The target is a DUF6950 domain-containing protein from Burkholderiales.

Target sequence: MTELDDFVNARRAIPFEYFQHDCAHVAADWVKARTGHDALAPLRGEGAPLDGGSLLRALRFVRQAGGGADARASFIAAGEFLLGPARPGLTARRGDVVLARSGAKVGRVSGYSFGICTGAHVVAPGTDRLEFLPITSAEAAWSL

Starting minibinder: QKFHLFPAFFFLIDGGDPNDVEGDYKAGLEVFDLAEKQPGFEMTEALQKIKDQIKKEYEEVRQ

The two are predicted to dock like this:
Amino acid sequence: MTELDDFVNARRAIPFEYFQHDCAHVAADWVKARTGHDALAPLRGEGAPLDGGSLLRALRFVRQAGGGADARASFIAAGEFLLGPARPGLTARRGDVVLARSGAKVGRVSGYSFGICTGAHVVAPGTDRLEFLPITSAEAAWSL
Amino acid sequence: QKFHLFPAFFFLIDGGDPNDVEGDYKAGLEVFDLAEKQPGFEMTEALQKIKDQIKKEYEEVRQ
């Protein structure tokens, strides 16, 4: 799938920026490239969760999607709202959107990231470049 | 060994009150407090922008 290689190479060195180049927007850009649809469209518009670049509204959407569940379940619920039913992470195939564990818990905050399955890895935006997580970190997968 | 802080959605508190928005921002700032104490942590320009945005929004929430 040369489309995915081209997509990744074009973004490999772009620094992280919420609402421009973050794990949700990189994944949504890939969904748009594959399907023509903006996966984040339900969250855009005046007063919606992505309006005005508010971290608060974005985080509140994820919490509300999870209905008070833990971080893992809340991110999966958010993904299911936007992309439909999740598959188990172990069933991820090249080109799937994935929710992955991106690191150990730091303080009270759990480390999860949306990304794209490249085969052996999940690609997701790190601080100053795209990073490749092992596919064994995948918690959920969405076919496009 | 480099301490790696992955920036995506690391403000979400496990088991927290879904209506406690001040708590979320506090937890996000605590991540930086903890990370800055770790050997090998590097405060990059991108991470500093994230921290500054959290601080700015936190001050707005507190009013």

All structures and outcomes here come from computed predictions, not measurements.

Trial 1. Is the Q53R variant predicted to bind more or less avidly than the starting design?

Result: More avidly, and it becomes the running best. In the binder's second helix, Gln53 touches target Leu55 and hydrogen-bonds to the Gly53 backbone. Arginine keeps both contacts and also reaches target Tyr18 and Phe19, so its length probably helps cover this aromatic patch.

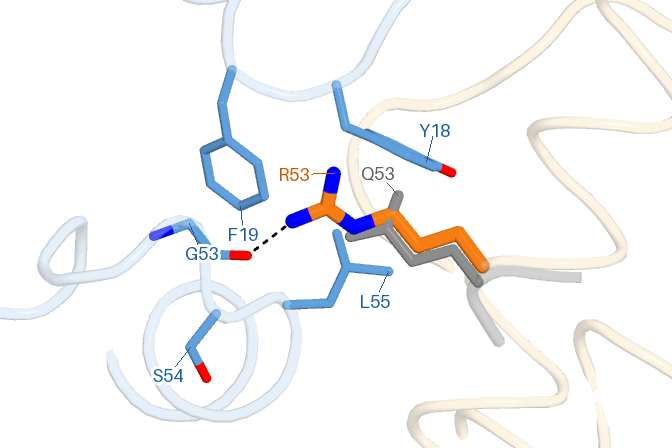
Q53R, with the old side chain gray, the new one orange, and target residues including Tyr18, Phe19 and Gly53 blue. Throughout, dashed lines are the polar contacts of just the one model drawn; the text follows the consensus of the predictions, so the two can differ.

Trial 2. What does H4N+G23E do to predicted binding?

Result: Nothing notable, so the running best stands. Binder position 4 loses a marginal contact with target Glu131, while the new glutamate forms a salt bridge with target Arg108. An added charge pair need not pay, perhaps because water competes for both partners.

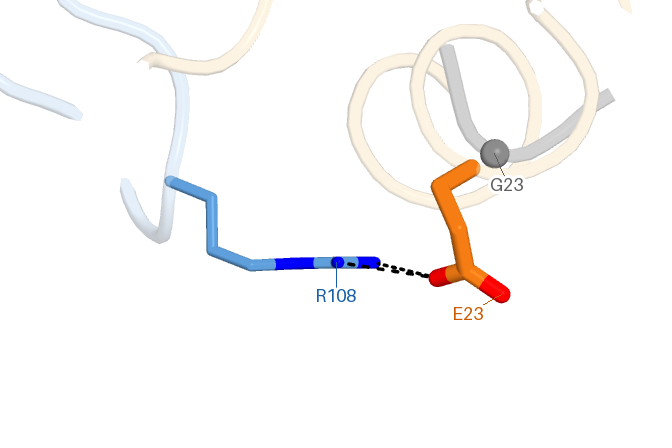
G23E beside target Arg108.

Trial 3. Does V31A give the target a stronger predicted partner than the running best?

Result: No, an equivalent one, which is not kept. Alanine in the binder's first helix still meets target Val106 and Val109, suggesting that a small side chain suffices.

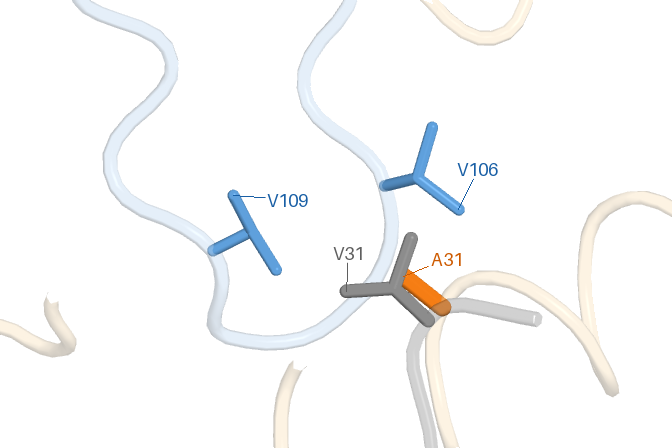
V31A with target Val106 and Val109.

Trial 4. Would H4N+Y25L be expected to bind any differently from the running best?

Result: Yes, more strongly, and both mutations carry forward. Binder Tyr25 lies against target Leu55, Leu56 and Leu59 and hydrogen-bonds to the Leu56 backbone; leucine touches only Leu59. Binder Asn4 makes no lasting contact. Leucine may fit this aliphatic patch more comfortably, though neither mutation is tested alone.

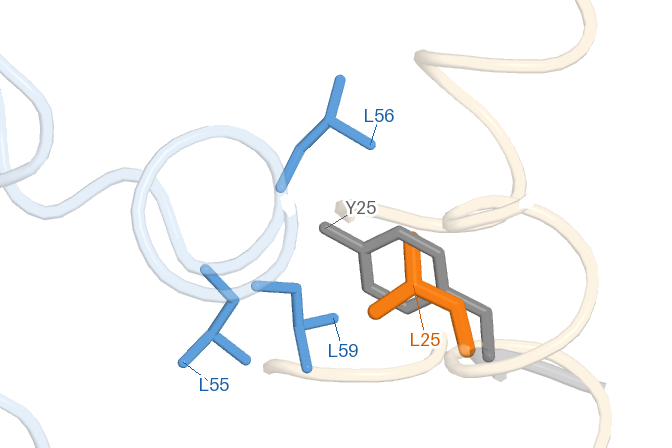
Y25L with target Leu55, Leu56 and Leu59.

Trial 5. True or false: E30L+E57Q changes predicted binding very little.

Result: False; it deteriorates, and the pair is dropped. Binder Gln57 preserves glutamate's hydrogen bonds to the backbone of target Leu55 and Leu56. Binder Leu30, however, cannot keep the salt bridge to target Arg108, the likelier cost.

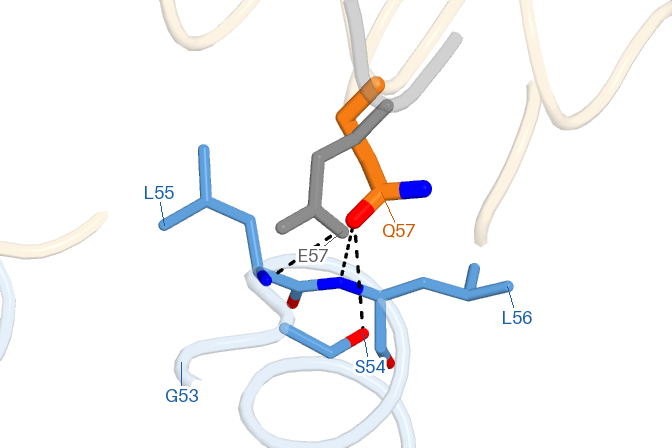
E57Q with target Ser54, Leu55 and Leu56.

Trial 6. Is L12K+E30S predicted to bind more or less avidly than the running best?

Result: Far less avidly. In the binder's loop, Leu12 nestles among target Leu59, Arg63, Ala71 and Phe75. Lysine loses Leu59 and Phe75 and brings positive charge near Arg63, while binder Ser30 gives up the bridge to target Arg108. Both may hurt, and neither stays.

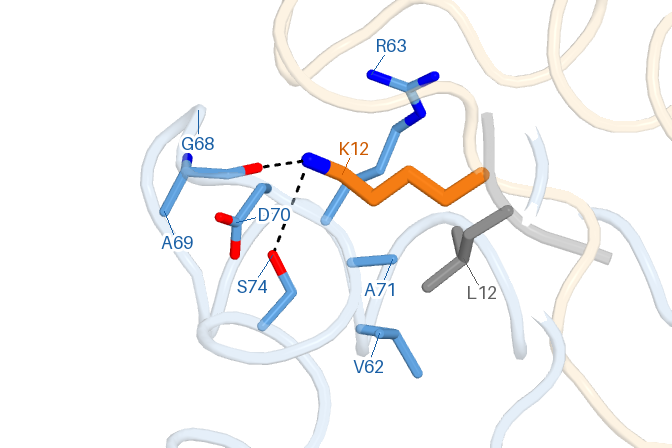
L12K with target Arg63, Ala69 and Ala71.

Trial 7. What does F6V+R53S do to modelled binding?

Result: It weakens it. Binder Phe6 spreads across a target surface including Ala124, Pro125, Gly126 and Leu133, whereas valine reaches only Gly126. Binder Ser53 keeps just target Tyr18 among arginine's partners. Lost coverage at either site could explain why this pair is rejected.

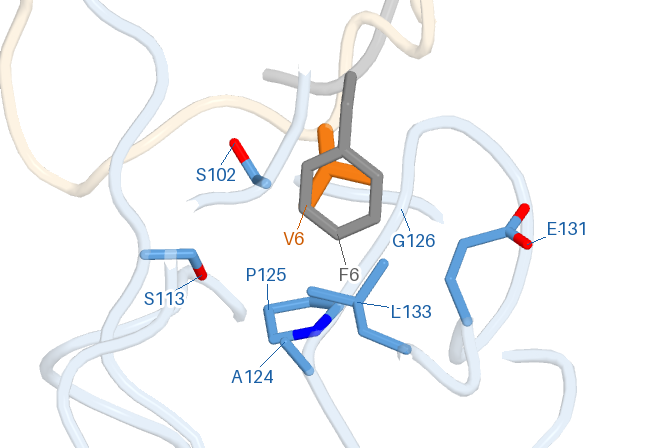
F6V with target Ala124, Pro125, Gly126 and Leu133.

Trial 8. Does L12S+V31E give the target a stronger predicted partner?

Result: No, a much weaker one, which is discarded. Serine abandons the hydrophobic site that binder Leu12 fills, and binder Glu31 keeps target Val106 but loses Val109. Polar side chains seem poorly matched to these nonpolar surfaces.

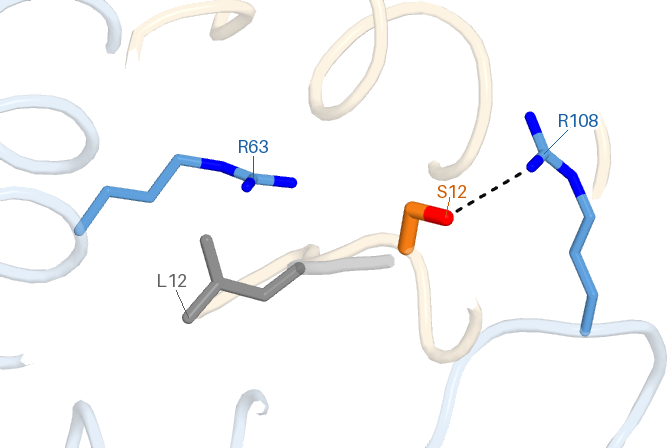
L12S near target Arg63 and Arg108, with the old binder laid onto the new pose.

Trial 9. Would I13V+E57Y be expected to bind any differently?

Result: Essentially no, so the running best stays. Binder Val13 reproduces isoleucine's contacts with target Arg63 and Arg108. Binder Tyr57 trades hydrogen bonds to the backbone of target Leu55 and Leu56 for one to Gly53 and rests against both leucines, possibly an even exchange.

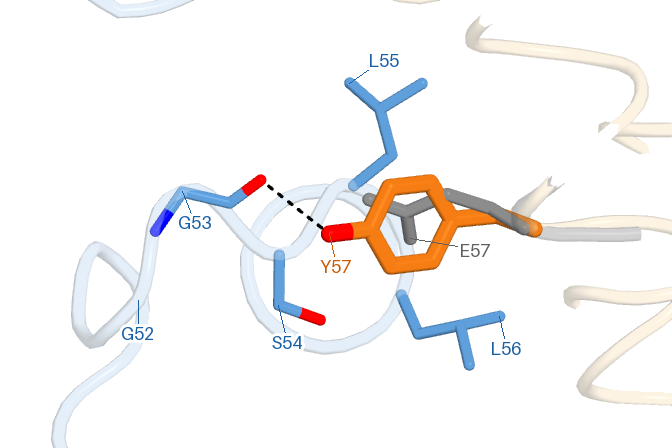
E57Y with target Gly53, Leu55 and Leu56.

Trial 10. True or false: L25I+L34Q leaves computed binding nearly unchanged.

Result: False; it declines, and neither is kept. Binder position 25 shifts from target Leu59 to Leu56, and polar glutamine replaces leucine against target Val106. The bridge from binder Glu30 to target Arg108 also disappears, so the harm may be partly indirect.

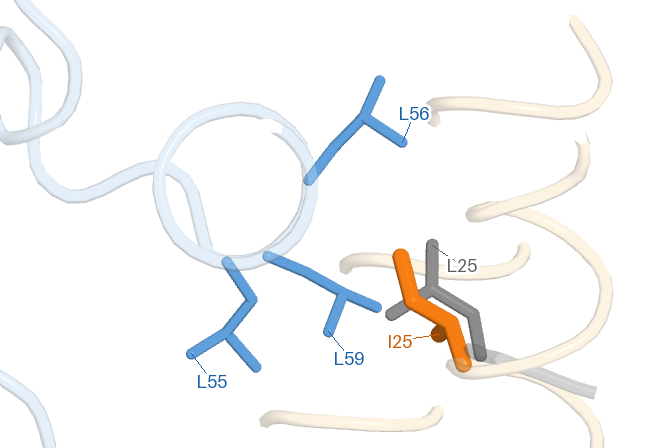
L25I with target Leu55, Leu56 and Leu59.

Trial 11. Is L12E+I50W predicted to bind more or less avidly than the running best?

Result: Far less avidly, so it is set aside. Binder Glu12 loses leucine's contacts with target Leu59, Ala71 and Phe75. At binder position 50, tryptophan keeps target Tyr18 but exchanges Phe16 for Phe19, Gly53 and Leu55. The whole binder shifts, making the two effects hard to separate.

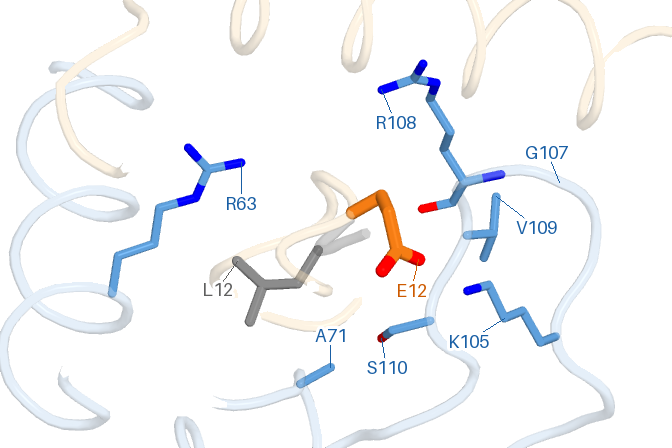
L12E with target Arg63, Ala71 and Arg108.

Trial 12. What does I13R+V61A do to predicted binding?

Result: It strengthens it, and both mutations join the running best. Binder Arg13 retains the backbone hydrogen bond to target Arg63 and the contact with Arg108, despite approaching their positive charges. Binder Ala61 largely withdraws from target Leu56, which binder Leu25 now reaches, and binder Val21 gains target Arg63. Repacking may help, but the contacts offer no clear explanation.

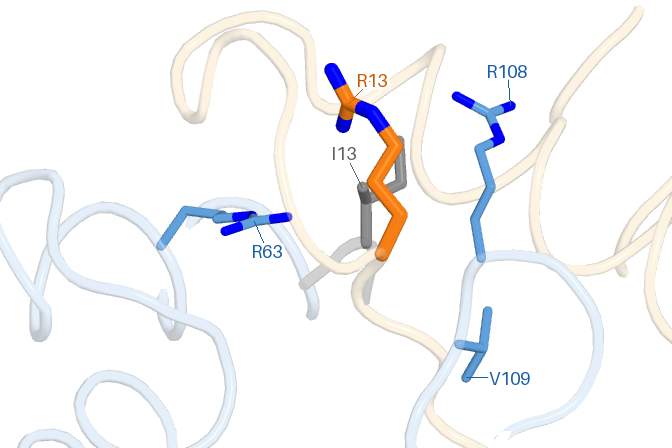
I13R with target Arg63, Arg108 and Val109.

Trial 13. Does F10M+V31I give the target a stronger predicted partner?

Result: No, a weaker one, which is dropped. Binder Ile31 keeps valine's partners. In the binder's loop, Phe10 touches target Tyr18, Asp22, Cys23, Leu55, Leu59 and Phe75; methionine retains only Cys23 and Phe75 while turning toward Tyr112, Ser113 and Phe114. The ring probably fills this site better.

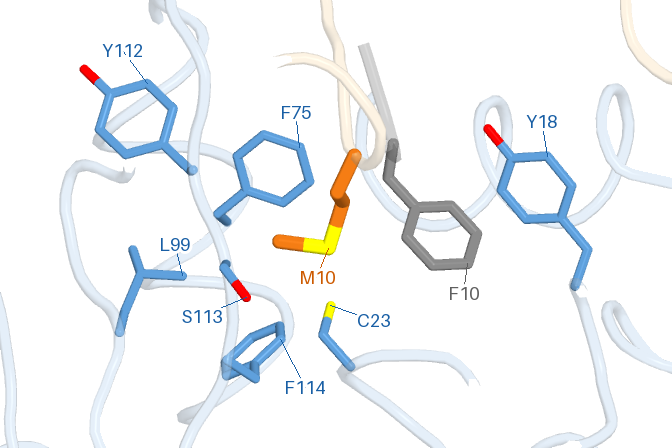
F10M with target Tyr18, Cys23, Phe75 and Tyr112.

Trial 14. Would L5A be expected to bind any differently from the running best?

Result: Essentially no, and leucine stays. Binder Leu5 only grazes target Ser102 and Val106, and alanine merely brushes Glu131, so little seems at stake.

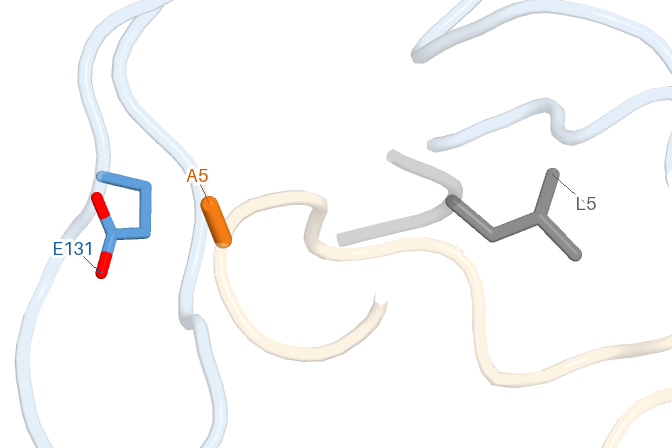
L5A near target Glu131, with the old binder laid onto the new pose.

Trial 15. True or false: F11N+D24Q changes modelled binding very little.

Result: False; it deteriorates sharply, and both are rejected. Binder Asn11 still meets target Val109, but with a smaller, polar side chain. Binder Gln24 touches target Leu59 instead of forming aspartate's salt bridge with Arg63, and binder Arg13 loses its hydrogen bond to that arginine. The bridge may help hold Arg63 in place.

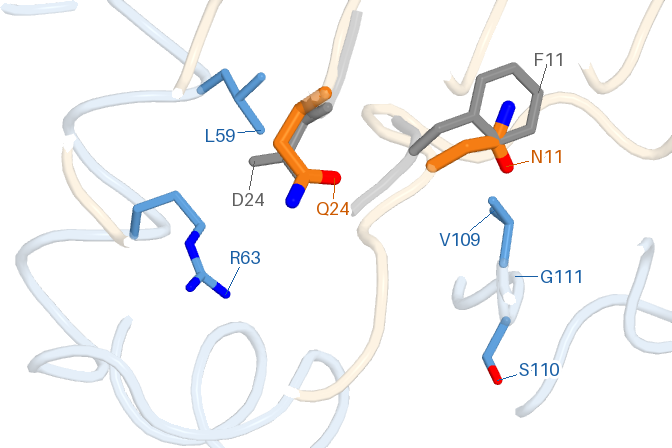
F11N+D24Q with target Leu59, Arg63 and Val109.

Trial 16. Is E22D predicted to bind more or less avidly than the running best?

Result: Less avidly, so binder Glu22 remains. Either acid only skims target Leu56. Binder Leu12 loses touch with target Val62, but the contacts do not really explain the decline.

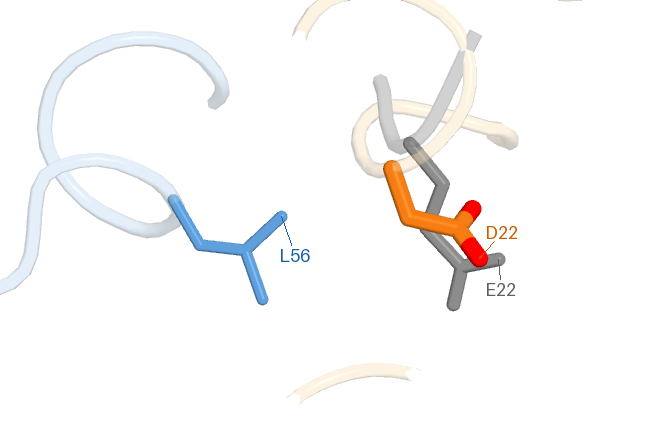
E22D near target Leu56.

Trial 17. What does L25V+E30W do to computed binding?

Result: It weakens it, and the running best holds. Binder Leu25 spans target Leu55, Leu56 and Leu59, while the shorter valine reaches only Leu56. Binder Trp30 leans on target Gly107 and Val109 in place of the Arg108 salt bridge, apparently too little to offset these losses.

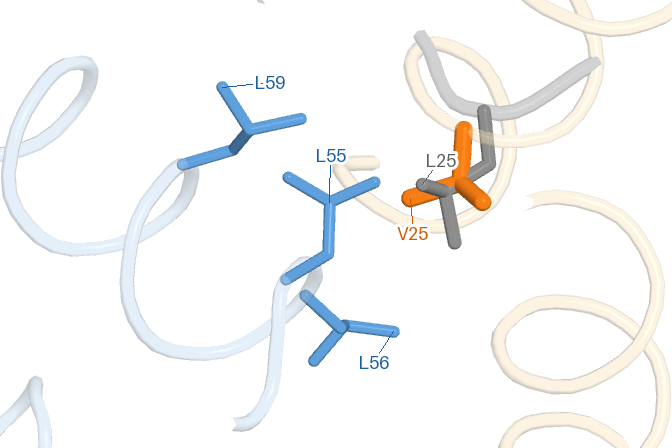
L25V with target Leu55, Leu56 and Leu59.

Trial 18. Does K26R+I50L give the target a stronger predicted partner?

Result: No, a weaker one, which is not kept. Binder position 26 loses a faint contact with target Arg108, and binder Leu50 meets target Phe16 and Tyr18 as isoleucine does. Branching may matter, but the contacts leave the cause open.

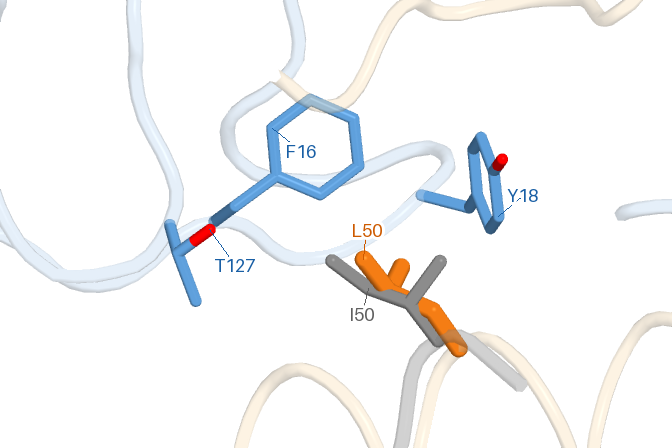
I50L with target Phe16, Tyr18 and Thr127.

The overall best carries H4N+I13R+Y25L+Q53R+V61A and is predicted to bind far better than the start.

Final sequence: QKFNLFPAFFFLRDGGDPNDVEGDLKAGLEVFDLAEKQPGFEMTEALQKIKDRIKKEYEEARQ

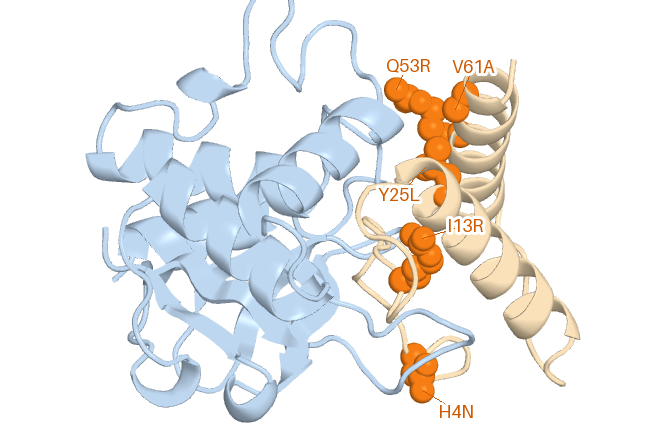
The final complex, with the target pale blue, the binder pale orange and the mutated side chains as orange spheres.

What, then, does this target want? The predictions favor a binder loop with hydrophobic anchors, Phe10 and Leu12, against target Leu59 and Phe75. Around them they favor acids facing the target's positive charges: binder Asp24 with Arg63, and binder Glu30 with Arg108. Binder Asp14, never varied, pairs similarly with target Lys105. On the binder's helices, they favor leucine at 25 against the target's leucine patch, a small nonpolar residue at 31, isoleucine at 50 against target Phe16 and Tyr18, and a long arginine at 53 reaching target Tyr18 and Phe19.

Most of these preferences are inferred from paired mutations. With that caution, the predictions argue against shrinking binder Phe6 or removing the acid at 30, and most strongly against a polar or charged residue at 12 or giving up Phe11 and Asp24 together.